The target is a zinc finger DksA/TraR C4-type domain-containing protein from Candidatus Moranbacteria.

Target sequence: MINQEFLERMQSNLNFRKKSKMNIMKKGGDQALSHSYQDIRRIDFALMRMKQKQYGLCTNCGCIIEEARLEIIPETPFCSDCAKAIECH

Starting nanobody, numbered sequentially along the chain: QVQLVETGGGLVQPGGSLRLSCAASGFTISDHLMGWARQVPGKGLEWVSYINRRGNTFYQDSVKGRFTISRDNAKSTVYLQMNSLKPEDTAVYYCATVGVSKDTGYYEFSWGQGTQVTVSS

The two are predicted to dock like this:
């Protein structure tokens, strides 16, 4: 399972990114609004999973998501294998 | 084409129940993550519940024990049974599934048009 220190780092990253995306949305640009909306959806889902103690488990297969993958994409709900399968379909 | 159509919303008294339905077409729902989100008036979108390919379910803390997500693969339909409804559950409820954006190659959630749920005396 994900240790607490790693979890706190990922949560801090997501919260920071959400604040940045919300600030962009306040500026109101059409392109910025579209990209920020999608990012906020992904971030909120990850934050909800942290509250539910489900963060780090692949929503598709139930396996543990690799920590290296979470370092790069903290908001991902998929392990490498499931992400590849969804992207190829 | 992926299409999601929500039905079952309406006006209900506090403590009442509603069952939302999401009719899906253009894909096999048992191969996808399916979920429900809601948008409370004047506030942003929040996740309510989801069900994964294996049938495991997850819920936001504020709805645990009151809401139940389920699916009927033969009817290509996802349900949200909402019991013990409270005024704070008032929102537009959206059904969602995972899609891949052609522009970015990353996953994105696809949404239906939503169904209004109003909990009021």

Every structure and binding outcome here is a computed prediction, plausible but not measured.

What is the verdict on Tyr107Leu? This CDR3 tyrosine of the binder lies against the target's Arg42, Thr76, Pro77 and Phe78, and hydrogen bonds to Arg42 and the Glu75 backbone. Unfavourable, with weaker predicted binding than the starting design. The variant has no reliable placement on the target, suggesting that leucine cannot replace a broad aromatic ring here.

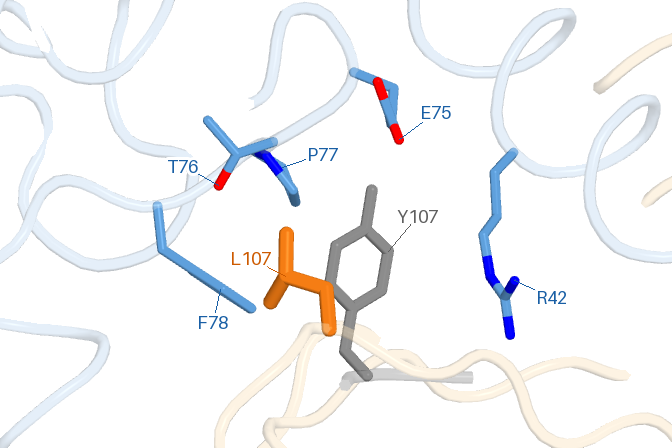
Tyr107Leu, with the old side chain in gray, the new one in orange, and target residues Arg42 and Glu75 through Phe78 in blue. Here and below, any dashes link polar atoms that lie close in one sampled model; the discussion ignores those that don't recur across predictions.

Do Asn52Ser and Gly105Ala together weaken the interaction? In CDR2, Asn52 touches the target's Thr59 and hydrogen bonds to its backbone, while Gly105 in CDR3 only grazes the target's Glu87. Yes, the predicted interaction weakens, and the binding arrangement becomes uncertain. Serine may be too short, or alanine may restrict a loop that needs glycine's flexibility, but the two effects cannot be separated.

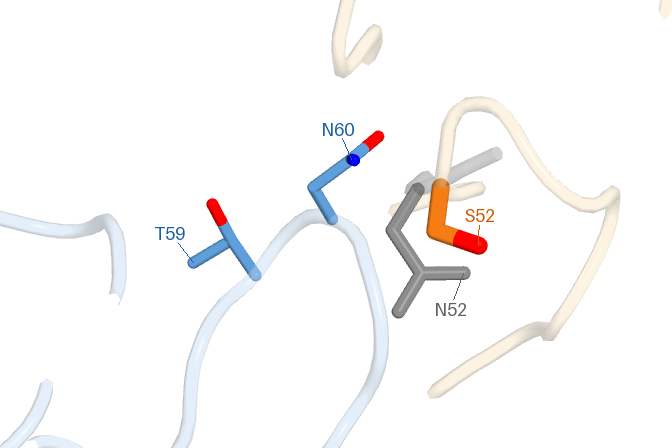
Asn52Ser beside the target's Thr59 and Asn60.

Is Asp31Ser, at a CDR1 position with no consistent target contact, bad news for binding? It is predicted to be neither good nor bad. Serine also stays clear of the target, so the lost charge probably matters little, although the binder's Val100 now touches the target's Glu87. The starting design remains the current lead.

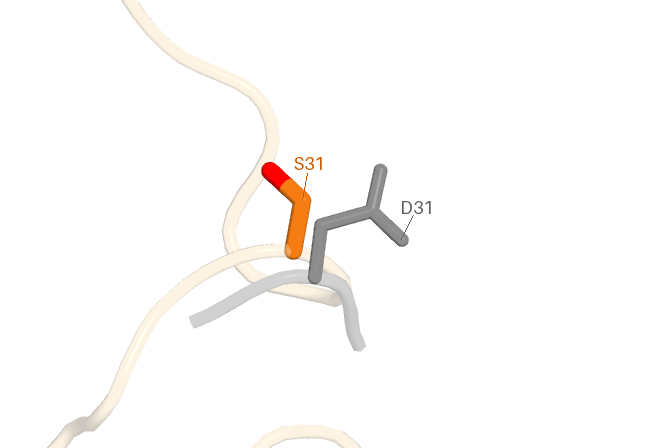
Asp31Ser, with no target residue near enough to be drawn.

Would one regret ordering Arg53Val with Glu108Ser? Arg53 in CDR2 rests against the target's Asn60, and Glu108 in CDR3 against its Gln38. Not really, since predicted binding is about the same. Valine still meets Asn60, serine just brushes Gln38 and Arg42, and the binder's Asn52 stops packing against Thr59. Neither charge appears essential, though opposing effects could cancel. The pair is not kept.

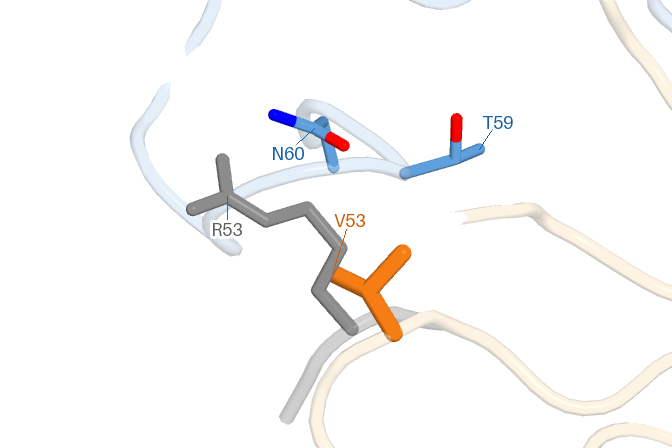
Arg53Val near the target's Thr59 and Asn60.

Where does Arg53Ser with Val100Ile land relative to the current lead? Arg53 touches the target's Asn60, and Val100 in CDR3 touches its helical Ile86. On par in predicted binding, so neither change is adopted. Serine hydrogen bonds to Asn60's side chain and backbone, and isoleucine reaches Phe78 and Ala83 as well as Ile86. Elsewhere, the binder's Tyr107 gains packing against Glu75 and its Glu108 leaves Gln38. Extra contacts need not mean a better design.

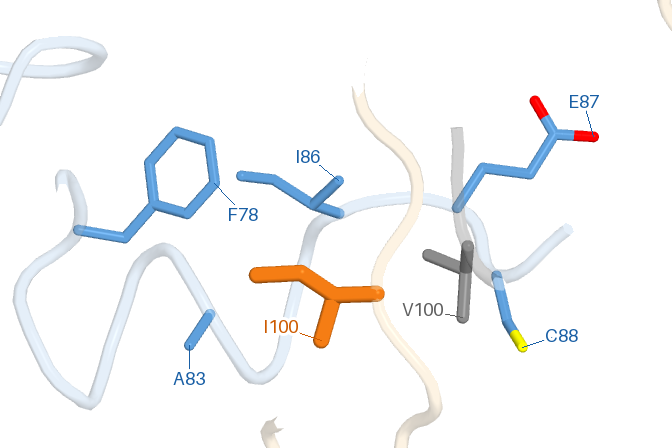
Val100Ile among the target's Phe78, Ala83, Ile86, Glu87 and Cys88.

Would Leu33Tyr with Asn52Leu make the binder hold on more firmly? Its CDR1 Leu33 sits against the target's Phe45 and Thr59, and Asn52 bonds to the Thr59 backbone. No, it is predicted to hold less firmly, without a dependable docked position. Tyrosine may crowd the site, and leucine has no side-chain hydrogen bond to offer. Both variants replacing Asn52 lose ground, but each carries a second change that could be responsible.

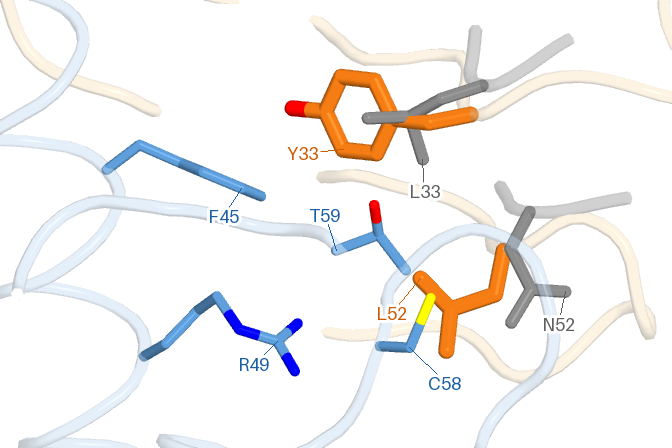
Asn52Leu and Leu33Tyr near the target's Phe45, Arg49, Cys58 and Thr59.

What is the verdict on Val98Ile, where the CDR3 valine touches the target's Phe78? Neutral, with predicted binding essentially unchanged. Isoleucine keeps Phe78 and also reaches Phe45, while the binder's Val100 picks up Glu87. This hydrophobic patch seems to have room for an extra carbon without rewarding it, and valine stays.

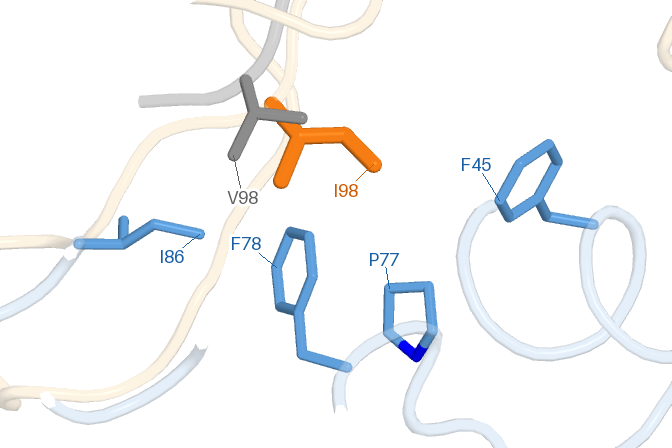
Val98Ile among the target's Phe45, Pro77, Phe78 and Ile86.

Does Phe109Leu weaken the interaction? This CDR3 phenylalanine meets Phe45 on a target helix. Yes, weaker binding is predicted, and the complex no longer takes a well-defined form. Leucine is also hydrophobic, so the likely loss is the size and flat face of the ring.

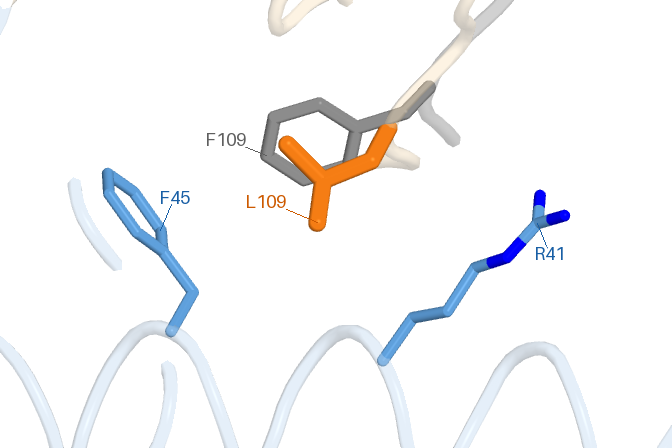
Phe109Leu beside the target's Arg41 and Phe45.

Is Tyr59Leu bad news, given that this CDR2 residue hydrogen bonds through its backbone to the target's Gln52? The prediction is neither good nor bad. Leucine makes no lasting target contact, which suggests that the bond contributes little. The change is left behind.

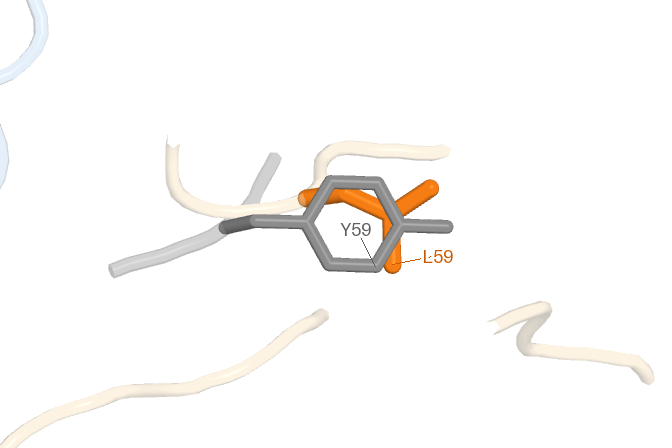
Tyr59Leu, with no target residue within drawing range.

Would one regret ordering Arg54Asn? The CDR2 arginine lies against the target's Cys61 and hydrogen bonds to its backbone. No, predicted binding improves, and this variant becomes the current lead. Asparagine has no regular target contact, and Thr59 loses both its packing with the binder's Tyr50 and its hydrogen bond from Asn52. Framework Trp47, however, gains a bond to the target's Arg41 backbone. The shorter side chain may let the binder settle differently, but the contacts do not clearly explain the gain.

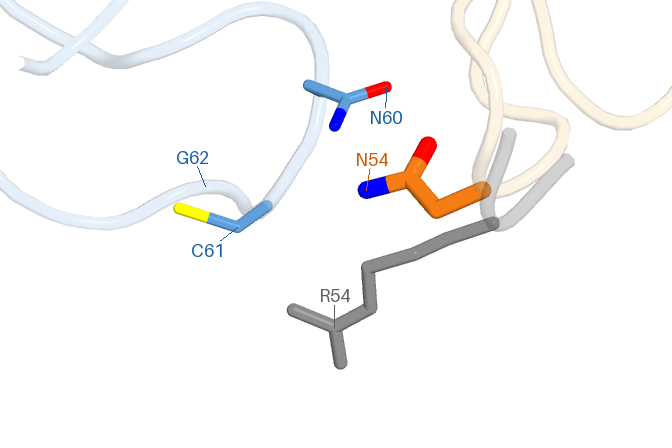
Arg54Asn near the target's Asn60, Cys61 and Gly62.

Where does Phe58Gln land relative to the new lead? The CDR2 phenylalanine rests on Gln54 in a target loop. Below it in predicted binding, with no trustworthy arrangement of the two proteins. Although its neighbour is polar, the ring probably offers a firm packing surface that flexible glutamine cannot.

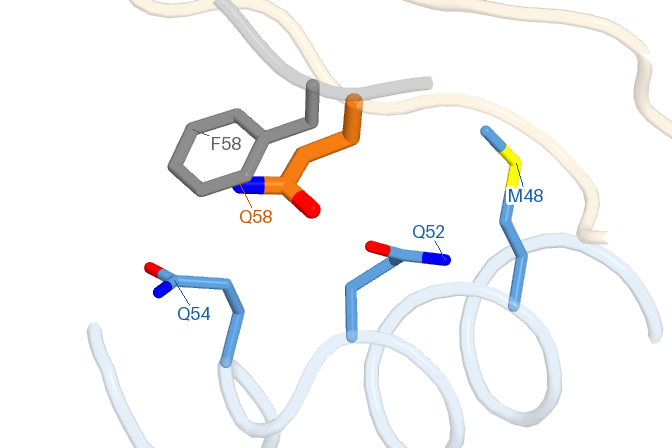
Phe58Gln near the target's Met48, Gln52 and Gln54.

Would Arg53Lys, at the position touching the target's Asn60, give a firmer hold? Yes, a firmer hold is predicted, and lysine joins Asn54 in the current lead. It keeps the positive charge and the Asn60 contact, while the binder's Tyr107 loses touch with Thr76. These contacts offer no evident reason for the improvement.

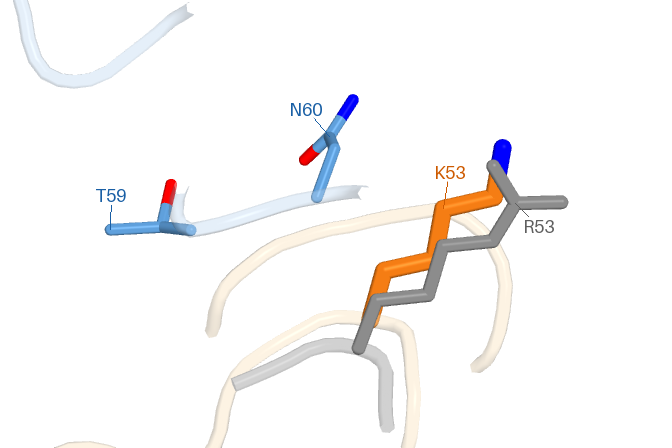
Arg53Lys beside the target's Thr59 and Asn60.

What is the verdict on Phe109Leu in this lead? Here the phenylalanine contacts the target's Arg41, Arg42 and Phe45, and its backbone hydrogen bonds to Gln38. Strongly unfavourable, with much weaker predicted binding and no convincing placement on the target. The ring now spans more of the helix, which may make it costlier to replace.

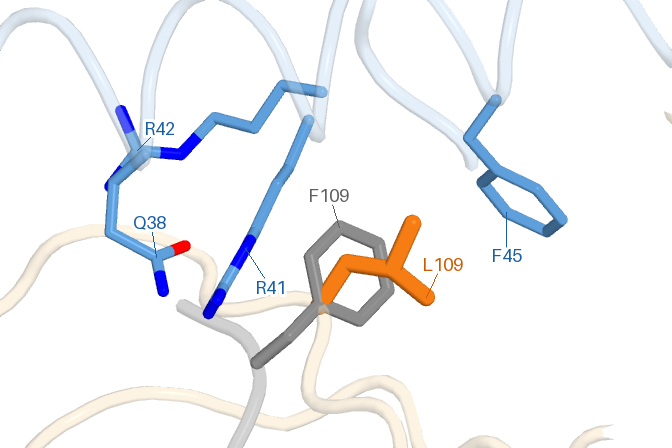
Phe109Leu against the target's Gln38, Arg41, Arg42 and Phe45.

Do Val98Ile and Tyr107Trp together weaken the interaction? Val98 touches the target's Phe78, while Tyr107 lies against Arg42, Pro77 and Phe78 and hydrogen bonds to Arg42 and the Glu75 backbone. No, the predicted interaction tightens greatly, and both changes enter the current lead.

Isoleucine still touches Phe78. Tryptophan gives up the Glu75 hydrogen bond but keeps the other contacts and adds packing against Glu75 and Glu87. The binder's Tyr106 trades Ile73 for Glu87, and its Lys53 leaves Asn60. A broader ring plausibly fills this site better, consistent with leucine's poor showing. Val98Ile alone was neutral earlier, which points toward tryptophan, but neither change is tested singly in this background.

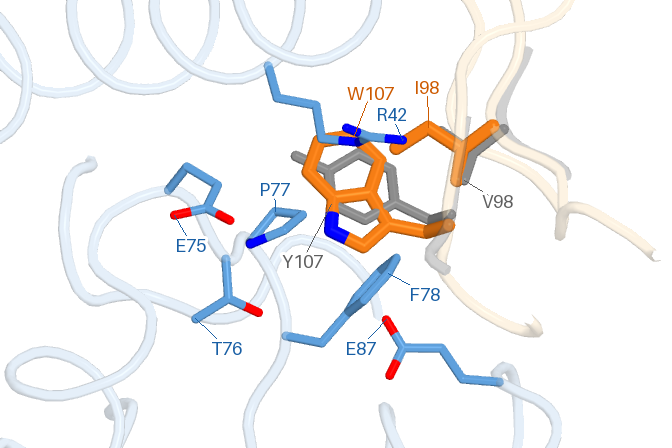
Tyr107Trp and Val98Ile, with the target's Arg42, Glu75 through Phe78, and Glu87.

Is Phe109Leu bad news with Trp107 in place? The phenylalanine still lies across the target's Arg41, Arg42 and Phe45, with a backbone bond to Gln38. Yes, it is very bad news for predicted binding. Leucine's backbone bonds to Gln38 and Arg41, but it packs only against Phe45. The binder shifts, its Leu33 leaving Phe45 and its framework Leu45 moving from the target's Leu33 and Arg41 to Met48. The ring apparently helps seat the whole binder.

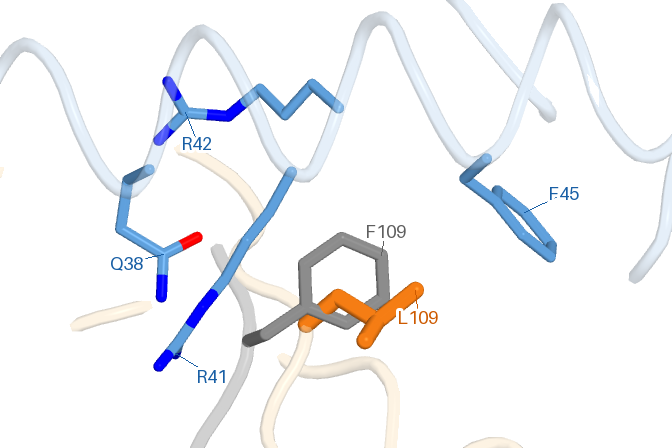
Phe109Leu alongside the target's Gln38, Arg41, Arg42 and Phe45.

Would one regret ordering Tyr50Glu with Ile98Val? Tyr50 in CDR2 covers the target's Phe45, Met48 and Arg49 and hydrogen bonds to Arg49, while Ile98 touches Phe78. Probably, because predicted binding gets much worse. Glutamate forms a salt bridge with Arg49 but loses the packing, and valine touches Phe45, Pro77 and Phe78. The binder's Leu45 and Trp47 also lose contacts with Arg41. Since valine and isoleucine performed alike earlier, the likelier cause is putting a charge where a ring covered hydrophobic surface, though this variant does not isolate it.

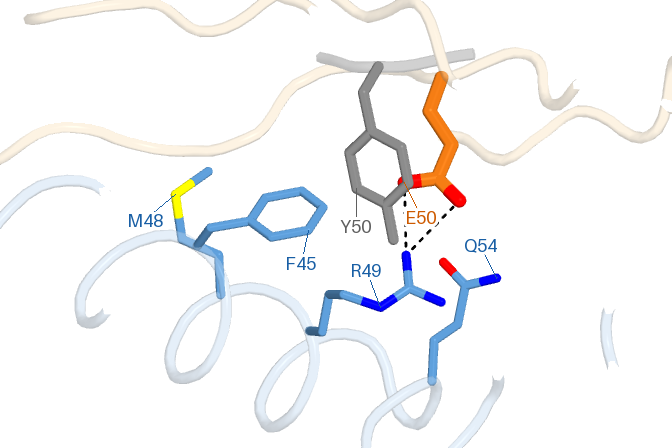
Tyr50Glu among the target's Phe45, Met48, Arg49 and Gln54.

Where does Val100Thr land, replacing the valine that touches the target's Ile86? On par with the current lead in predicted binding, so it is not adopted. Threonine hydrogen bonds to the Ile86 backbone and touches Glu87 and His89, while the binder's Leu45 loses the target's Leu33. This position near the target's C-terminus seems to accept polar and nonpolar branched side chains alike.

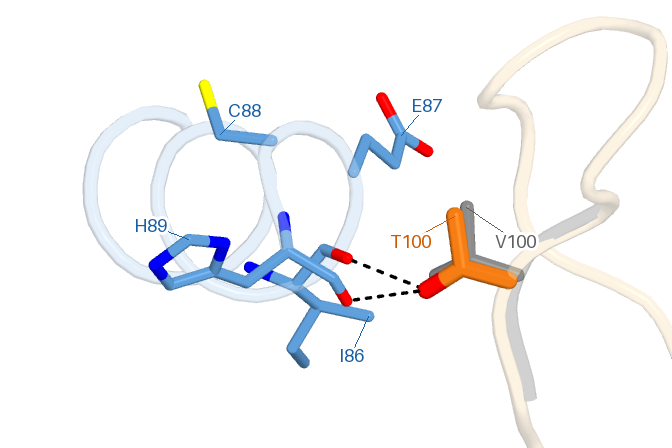
Val100Thr beside the target's Ile86, Glu87, Cys88 and His89.

The best design overall carries Arg53Lys, Arg54Asn, Val98Ile and Tyr107Trp. It is predicted to bind far better than the starting nanobody, with a confidently modelled interface.

Final sequence: QVQLVETGGGLVQPGGSLRLSCAASGFTISDHLMGWARQVPGKGLEWVSYINKNGNTFYQDSVKGRFTISRDNAKSTVYLQMNSLKPEDTAVYYCATIGVSKDTGYWEFSWGQGTQVTVSS

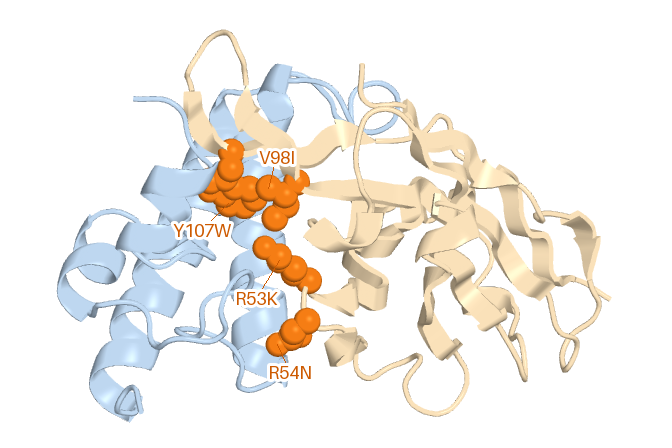
The final complex, with the target in pale blue, the binder in pale orange and the side chains that differ from the start as orange spheres.

The predictions favor a binder that covers this target with aromatic rings. Along the target helix from Gln38 to Arg49, they favor Phe109 across Arg41, Arg42 and Phe45, and probably Tyr50 across Phe45, Met48 and Arg49, with Phe58 on nearby Gln54. The binder's Leu33 and framework Leu45, Trp47 and Trp111 add packing on this face. Between the target's Arg42 and its loop from Glu75 to Phe78, they favor a large ring at binder position 107, with tryptophan in the best design and isoleucine at 98 beside Phe78.

Elsewhere, the predictions prefer lysine at binder position 53 and asparagine at 54, for reasons the contacts leave unclear, and tolerate the substitutions tried at 31, 59, 100 and 108. Leu33, Asn52 and Gly105 are safest retained, though the evidence comes only from paired changes. The main things to avoid are leucine at 107 or 109, glutamine at 58, and probably glutamate at 50, where a new salt bridge does not appear to repay the loss of a ring.